# Substitutions in a nanobody against a Flavobacterium thioredoxin-like protein

The target, a thioredoxin-like protein from Flavobacterium or possibly one domain of it: MKNMTLVLLFVATMPGYSQTWKTNLKDAFKEASVSGKEVLLFFSVSETCETCDQLEEKVFKSPAFRDFASENYILVKQDFNSGKSDNMEENLLIVEKYNKDGFFPLVVVINKNTKVLGQIGVYKNESPSEYVAKLQSFSKT

The starting nanobody: QVQLQESGGGLVQAGGSLRLSCAASGNTDSLRTAGWYRQAPGKEREFVAAIFGSGFTLYADSVKGRFTISRDNAKNTVYLQMNSLKPEDTAVYYCASFGTLYWGQGTQVTVSS

The predicted pose of the binder on its target:
Amino acid sequence: MKNMTLVLLFVATMPGYSQTWKTNLKDAFKEASVSGKEVLLFFSVSETCETCDQLEEKVFKSPAFRDFASENYILVKQDFNSGKSDNMEENLLIVEKYNKDGFFPLVVVINKNTKVLGQIGVYKNESPSEYVAKLQSFSKT
Amino acid sequence: QVQLQESGGGLVQAGGSLRLSCAASGNTDSLRTAGWYRQAPGKEREFVAAIFGSGFTLYADSVKGRFTISRDNAKNTVYLQMNSLKPEDTAVYYCASFGTLYWGQGTQVTVSS
């Protein structure tokens, strides 16, 4: 009697399924130009900016945001955590273009032609669906 | 058109303090996003600190808790207060303006043990 040992490779869904965040903005625009998607650029300072971390945990990790973002965005995170960025000088130049005032968090939606469509500043504890609704309003023009 | 002038460097004993200044002439917005880098002999230039237009600040891990960056908009000047200095802080310190891509000439900081 052969017992089939069922090796269930649990596809433990890696938490990154809908959370592929790029760190290189130029690569994101290259992908956006091919796919027709927009770029969502998130300025953060992880572990220093509490509201940045709350936005990420409450909204960006939510199913509502993940589903919406996978259809609409190439995601980019500019994380200035403790000066650990390998390209700090280049990243500070990106701040001068898309986050001139240097606020954290800041979320900027940019089309494939590098035009800013809208931005969301301070996180006010919006629900995931409320936050997605704000993002959707940028693309309805 | 924008000129950046560092000052305040010098020789100091370990555990001591220095305050570096970076004064900008010309455009009054030249230090909106500004920072300090340093370069020790035989090493690559490394990030030290940055200050943004909002006043938000960043620090390299190696200087956190010891260095403080600040800005005086009326004087168009950025400062680096350096406390609890260590011999490994010995370097030429450069001020940078990221809105204009200008760098200063640098000021030498030497920390003796």

Residues are numbered sequentially along each chain, without an antibody numbering scheme. All structures are computed, and each binding change comes from a model's assessment of the predicted interface, not from an experiment.

The site combines a helical stretch of the target, from Met88 to Glu96, with loops carrying Phe80 and Lys100 to Phe104. On the helix, nanobody Thr33 hydrogen-bonds to Glu96, Tyr37 hydrogen-bonds to the backbone of Glu89, and Phe98 rests against Glu89 and Leu92. The nanobody's CDR2 reaches the loops through Phe52, Ser54, Phe56 and Leu58. Each mutant is compared with its parent, the best design up to that point, and substitutions are always in the nanobody.

1. Arg32Glu, Phe52Gln and Leu101Tyr are predicted to destabilize the complex greatly. The model cannot place this mutant reliably, so only the old contacts offer clues. In the parent, Phe52 lies against target Leu92, Val95, Gly102 and Phe104, a largely nonpolar patch that may suit glutamine poorly. Glu32 in CDR1 would bring a negative charge near target Glu96, and Tyr101 in CDR3 would add bulk beside target Leu93.

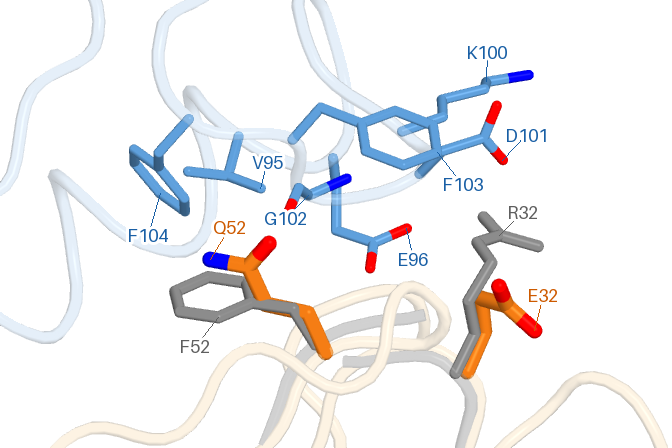
Phe52Gln and Arg32Glu overlaid on the parent's pose near target Val95, Glu96 and Lys100 to Phe104, with old side chains gray, new ones orange and target residues blue. In every panel, a dashed line is a polar contact in that particular model; the description keeps to bonds found in a majority of the models.

2. With Ser54Ala, Phe56Ile and Gly99Ala, the modelled interface improves. Ala54 gives up the serine's side-chain hydrogen bonds but keeps the backbone bond to target Asp101 and the contact with Phe103. Ile56 stays on target Phe104 while losing Val45, and Phe52 now reaches target Phe80. Ala99 only grazes target Glu96, as glycine did. The contacts do not clearly explain the gain, though the smaller Ile56 may let CDR2 settle differently. This mutant becomes the parent.

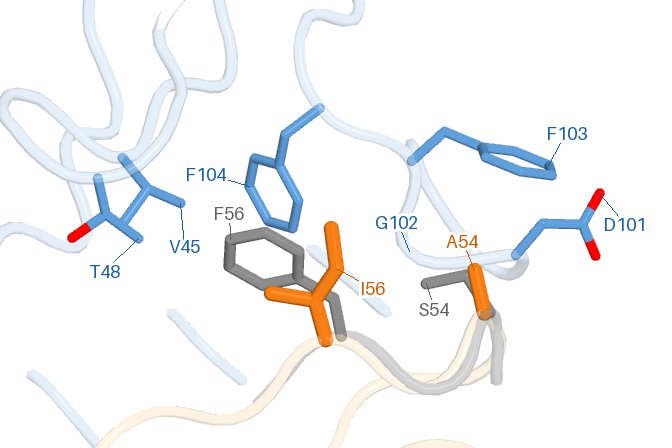
Ser54Ala and Phe56Ile beside target Val45 and Asp101 to Phe104.

3. The pair Phe52Leu and Ala54Ser is computed to be favorable. Leu52 touches target Gly102 and Phe104, giving up the ring's reach to Phe80, Leu92 and Val95. The restored Ser54 hydrogen-bonds to the backbone of target Gly102, which alanine's methyl group cannot do. Elsewhere, Leu58 loses target Met88 and Arg32 sits close to the like-charged target Lys100. A better fit to the loop may outweigh these costs, but the two substitutions cannot be separated. Both are carried forward.

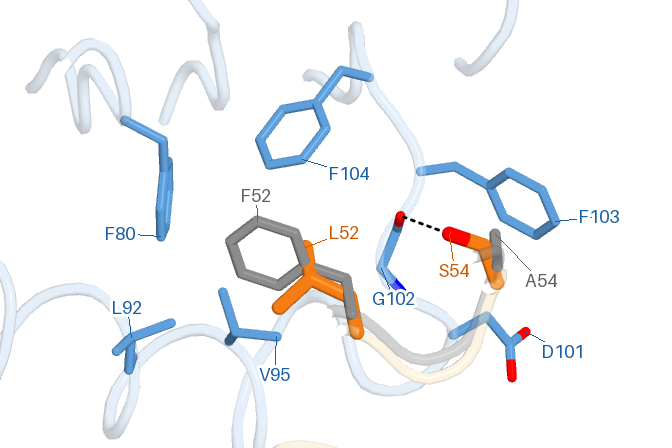
Phe52Leu and Ala54Ser with target Phe80, Leu92, Val95 and Asp101 to Phe104.

4. For Arg32Leu with Phe98Leu, the predicted effect is strongly negative, and no dependable pose emerges. The parent's Arg32 forms a salt bridge with target Glu96 and lies along Lys100, while Phe98 in CDR3 covers target Glu89, Leu92 and Leu93. Leucine cannot make the salt bridge and offers less surface than a phenyl ring, so either change could be responsible.

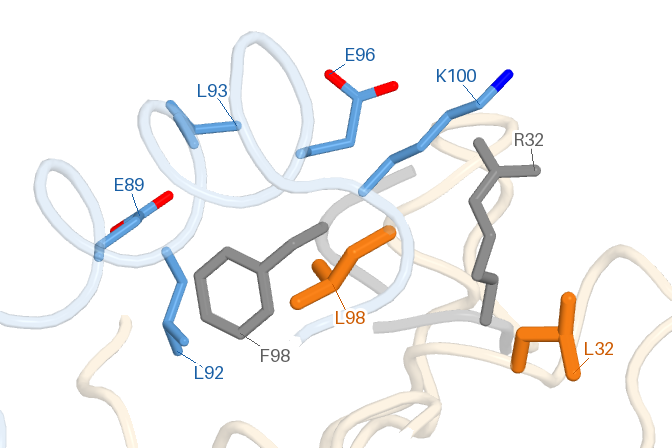
Phe98Leu and Arg32Leu facing target Glu89, Leu92, Leu93, Glu96 and Lys100.

5. The mutant carrying Leu52Gly, Gly53Arg and Phe98Tyr is far inferior by the score. Its position on the target is uncertain. Gly52 removes the side chain that met target Gly102 and Phe104, while Arg53 adds a long, charged one where glycine just brushed target Lys100 and Asp101. Tyr98 keeps the ring but adds a hydroxyl, which may lack a partner against the helix.

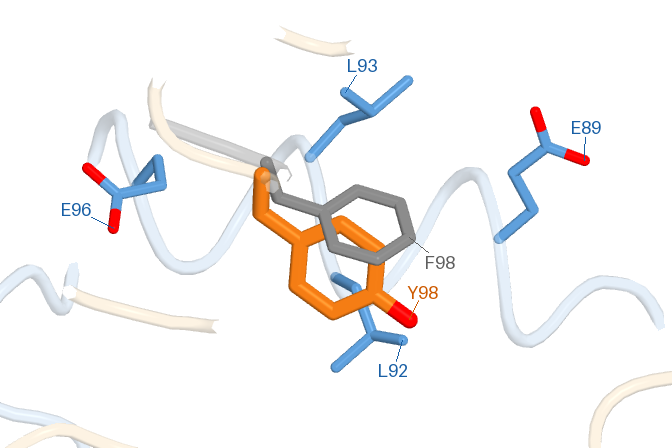
Phe98Tyr overlaid on the parent's pose beside target Glu89, Leu92, Leu93 and Glu96.

6. When Ser54Tyr, Leu58Asp and Leu101Val are combined, the modelled interface deteriorates sharply, leaving no trustworthy pose. Tyrosine probably cannot reproduce the close approach of Ser54 to the backbone of target Asp101 and Gly102. Asp58 puts a charge where leucine met the ring of target Phe80, and burying a carboxylate is costly. Leu101 had only a marginal contact with target Leu93, making its replacement a less obvious cause.

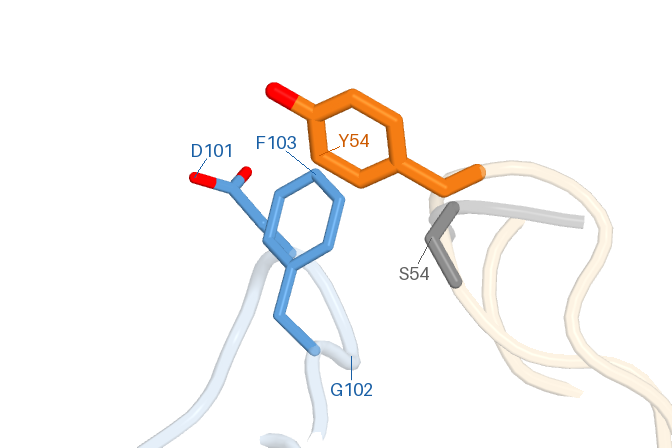
Ser54Tyr overlaid on the parent's pose next to target Asp101, Gly102 and Phe103.

7. Ala50Trp with Leu52Pro is computed to be highly unfavorable. The model finds no convincing arrangement of the two proteins. Ala50 already touches target Leu92 with just a methyl group, so tryptophan may have no room. Proline restricts the backbone and lacks an amide hydrogen, which could distort CDR2 where Leu52 met target Gly102 and Phe104.

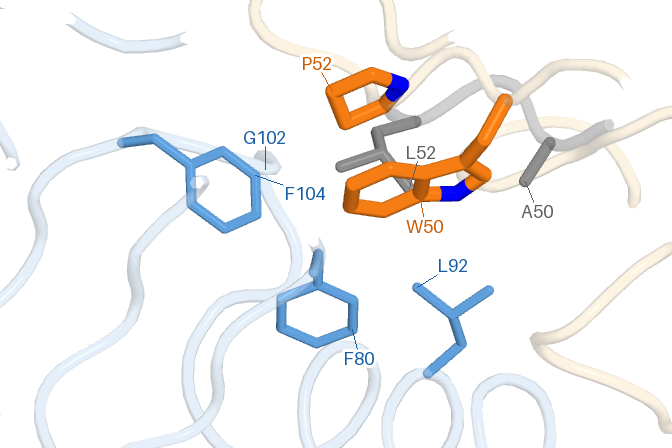
Leu52Pro and Ala50Trp near target Phe80, Leu92, Gly102 and Phe104.

8. Arg32Pro and Leu52Glu together have a large negative predicted effect, and the pose is unresolved. Pro32 cannot keep the salt bridge to target Glu96 and may reshape CDR1. Glu52 brings a carboxylate to the nonpolar contact with target Phe104, not far from the acidic Asp101.

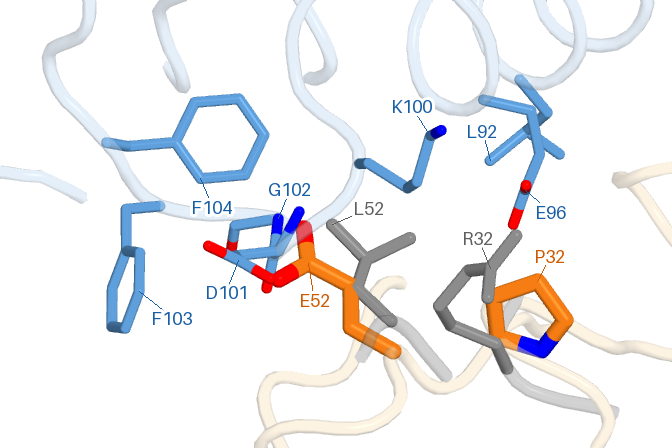
Leu52Glu and Arg32Pro overlaid on the parent's pose near target Leu92, Glu96 and Lys100 to Phe104.

9. Gly53Arg and Phe98Ile are predicted to destabilize the complex substantially. Here the new contacts can be read. Arg53 leans on target Asp101 without forming a salt bridge, and Ile98 retains target Leu92 but loses Glu89 and Leu93. Arg32 also moves off target Lys100, and Thr33 off target Leu92. The added arginine contact seems a poor exchange for thinner coverage of the helix.

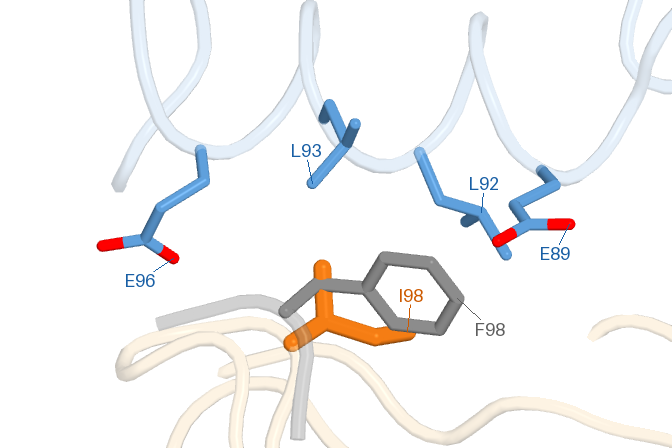
Phe98Ile against target Glu89, Leu92, Leu93 and Glu96.

10. The combination of Ala50Leu, Leu52Gln and Phe98His is much inferior to the parent by the score. No reliable pose is available to explain it. Leu50 may crowd target Leu92, and Gln52 brings a polar amide to target Phe104. His98 is still aromatic, but its smaller, more polar ring is probably a poorer match for target Leu92 and Leu93.

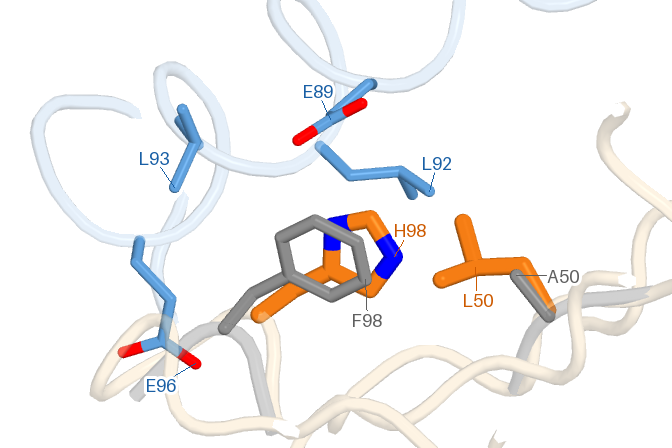
Phe98His and Ala50Leu overlaid on the parent's pose beside target Glu89, Leu92, Leu93 and Glu96.

11. For Ala34Ser with Leu101Gly, the predicted effect is positive. Position 34 in CDR1 has no consistent target contact before or after, and Gly101 drops the faint contact with target Leu93. The visible gain is nearby, where Thr33 now touches target Val95. The substituted residues' own contacts do not explain the result, which may reflect a small adjustment of CDR1 or CDR3. This mutant becomes the parent.

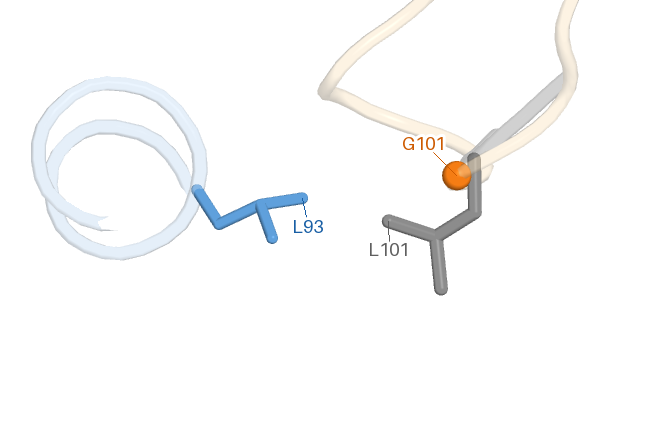
Leu101Gly beside target Leu93.

12. Ser34Ala with Phe98Ile makes the modelled interface deteriorate markedly. Position 34 remains out of steady contact. Ile98 touches target Leu92, Leu93 and Glu96 but no longer Glu89. Thr33 loses target Val95 and its backbone hydrogen bond to Glu96, and Tyr37 loses its bond to the backbone of target Glu89. Together with mutant 9, this suggests that the Phe98 ring helps seat the helix for neighboring residues, although neither mutant changes it alone.

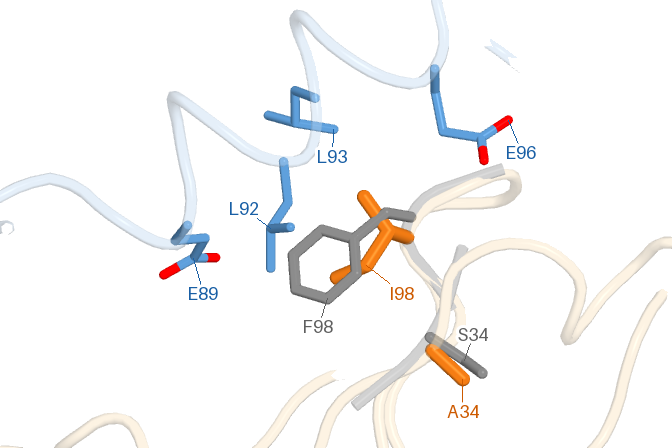
Phe98Ile and Ser34Ala with target Glu89, Leu92, Leu93 and Glu96.

13. Arg32Asn plus Leu52Pro is computed to be very unfavorable, and the model cannot settle on a pose. Asparagine is short and neutral, so it cannot replace arginine's salt bridge to target Glu96. Pro52 again risks bending CDR2 away from target Gly102 and Phe104.

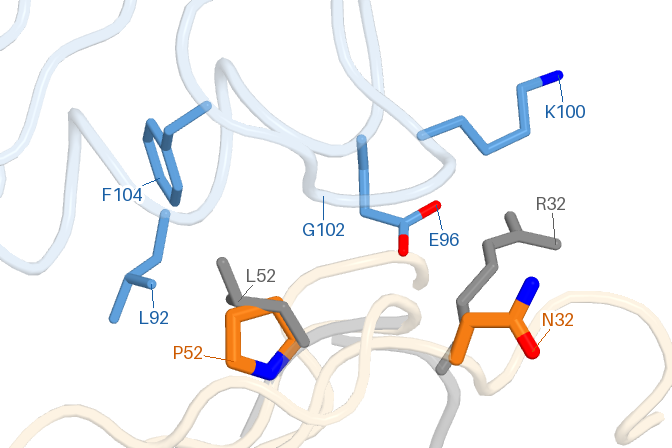
Leu52Pro and Arg32Asn overlaid on the parent's pose near target Leu92, Glu96, Lys100, Gly102 and Phe104.

14. Thr33Ser, Leu52Ile and Tyr59Leu are predicted to destabilize the complex severely. Without a credible pose, the cause stays open. Ser33 keeps the hydroxyl that bonded to target Glu96 but lacks the methyl group that probably helps threonine contact target Leu92 and Val95. Ile52 branches closer to the backbone than leucine and may fit the loop differently. Tyr59 bonds to target Ser82 through its backbone, which leucine could in principle also do.

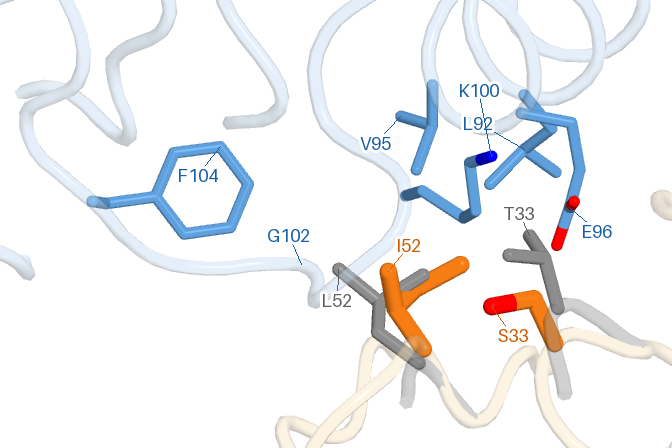
Thr33Ser and Leu52Ile overlaid on the parent's pose near target Leu92, Val95, Glu96, Lys100, Gly102 and Phe104.

15. With Leu58Ile and Ala99Ser, the predicted effect is about neutral. Ile58 preserves the nonpolar contact with target Phe80. Ser99 stays against target Glu96 and adds a hydrogen bond to it, while Thr33 loses target Val95. The gain and loss may cancel, or the new bond may be worth little because it replaces bonds to water. The parent is retained.

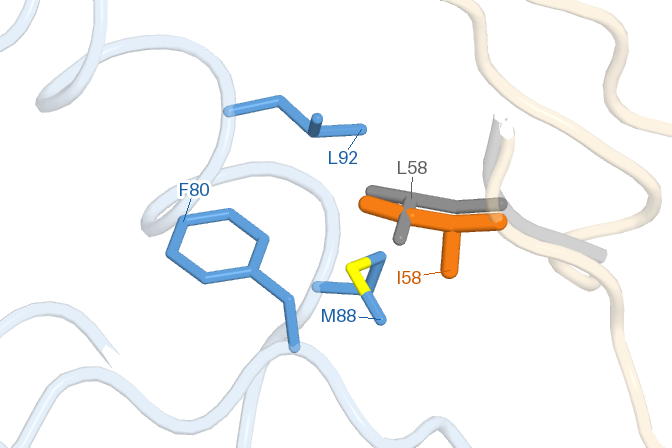
Leu58Ile near target Phe80, Met88 and Leu92.

16. The mutant with Leu52Pro, Leu58Met and Phe98Met is greatly inferior by the score and has no well-defined pose. Methionine is nonpolar and might serve against target Phe80 at position 58, but at 98 it trades a flat, rigid ring on the helix for a flexible chain. Pro52, which also appears in mutants 7 and 13, may again disturb the contact with target Gly102 and Phe104.

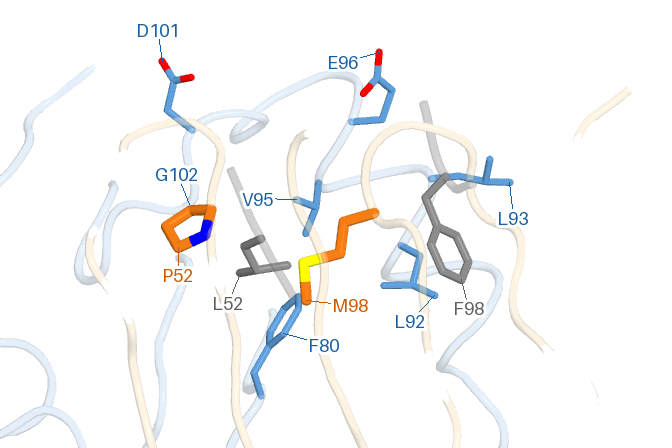
Phe98Met and Leu52Pro with target Phe80, Leu92, Leu93, Val95, Glu96, Asp101 and Gly102.

The best design overall is mutant 11: QVQLQESGGGLVQAGGSLRLSCAASGNTDSLRTSGWYRQAPGKEREFVAAILGSGITLYADSVKGRFTISRDNAKNTVYLQMNSLKPEDTAVYYCASFATGYWGQGTQVTVSS

It differs from the start by Ala34Ser, Phe52Leu, Phe56Ile, Gly99Ala and Leu101Gly. It is far superior to the starting nanobody by the score, and its interface is predicted with confidence.

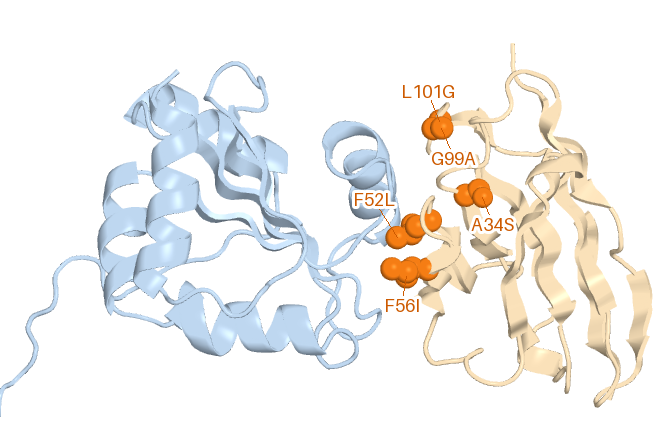
The final complex, with the target pale blue, the nanobody pale orange and the side chains that differ from the start as orange spheres.

On the target's helix, the predictions favor nonpolar cover for Leu92, Leu93 and Val95, supplied by the nanobody's Phe98, Phe47, Thr33 and small Ala50. The helix's acidic residues take polar partners. Target Glu96 pairs with Arg32 and Thr33, while target Glu89 has a salt bridge with framework Arg45, a backbone hydrogen bond from Tyr37 and a contact with Trp103.

On the target's loops, the predictions favor medium-sized aliphatic side chains: Leu52 and Ile56 against Phe104, and leucine or isoleucine at 58 against Phe80. A small residue at 54 fits the backbone of target Asp101 and Gly102, and nanobody Tyr59 and Asp61 hydrogen-bond to target Ser82. Nanobody position 99 accepts alanine or serine, and 101 needs no side chain.

The predictions argue against replacing Arg32 or Phe98, adding bulk at 50, 53 or 54, placing proline, glycine or polar residues at 52, and putting a charge at 58. Even Ile52 appears only in an unfavorable mutant. Every mutant carries more than one substitution, so these preferences are inferred from recurring patterns and chemistry, and whether any of the designs binds remains untested.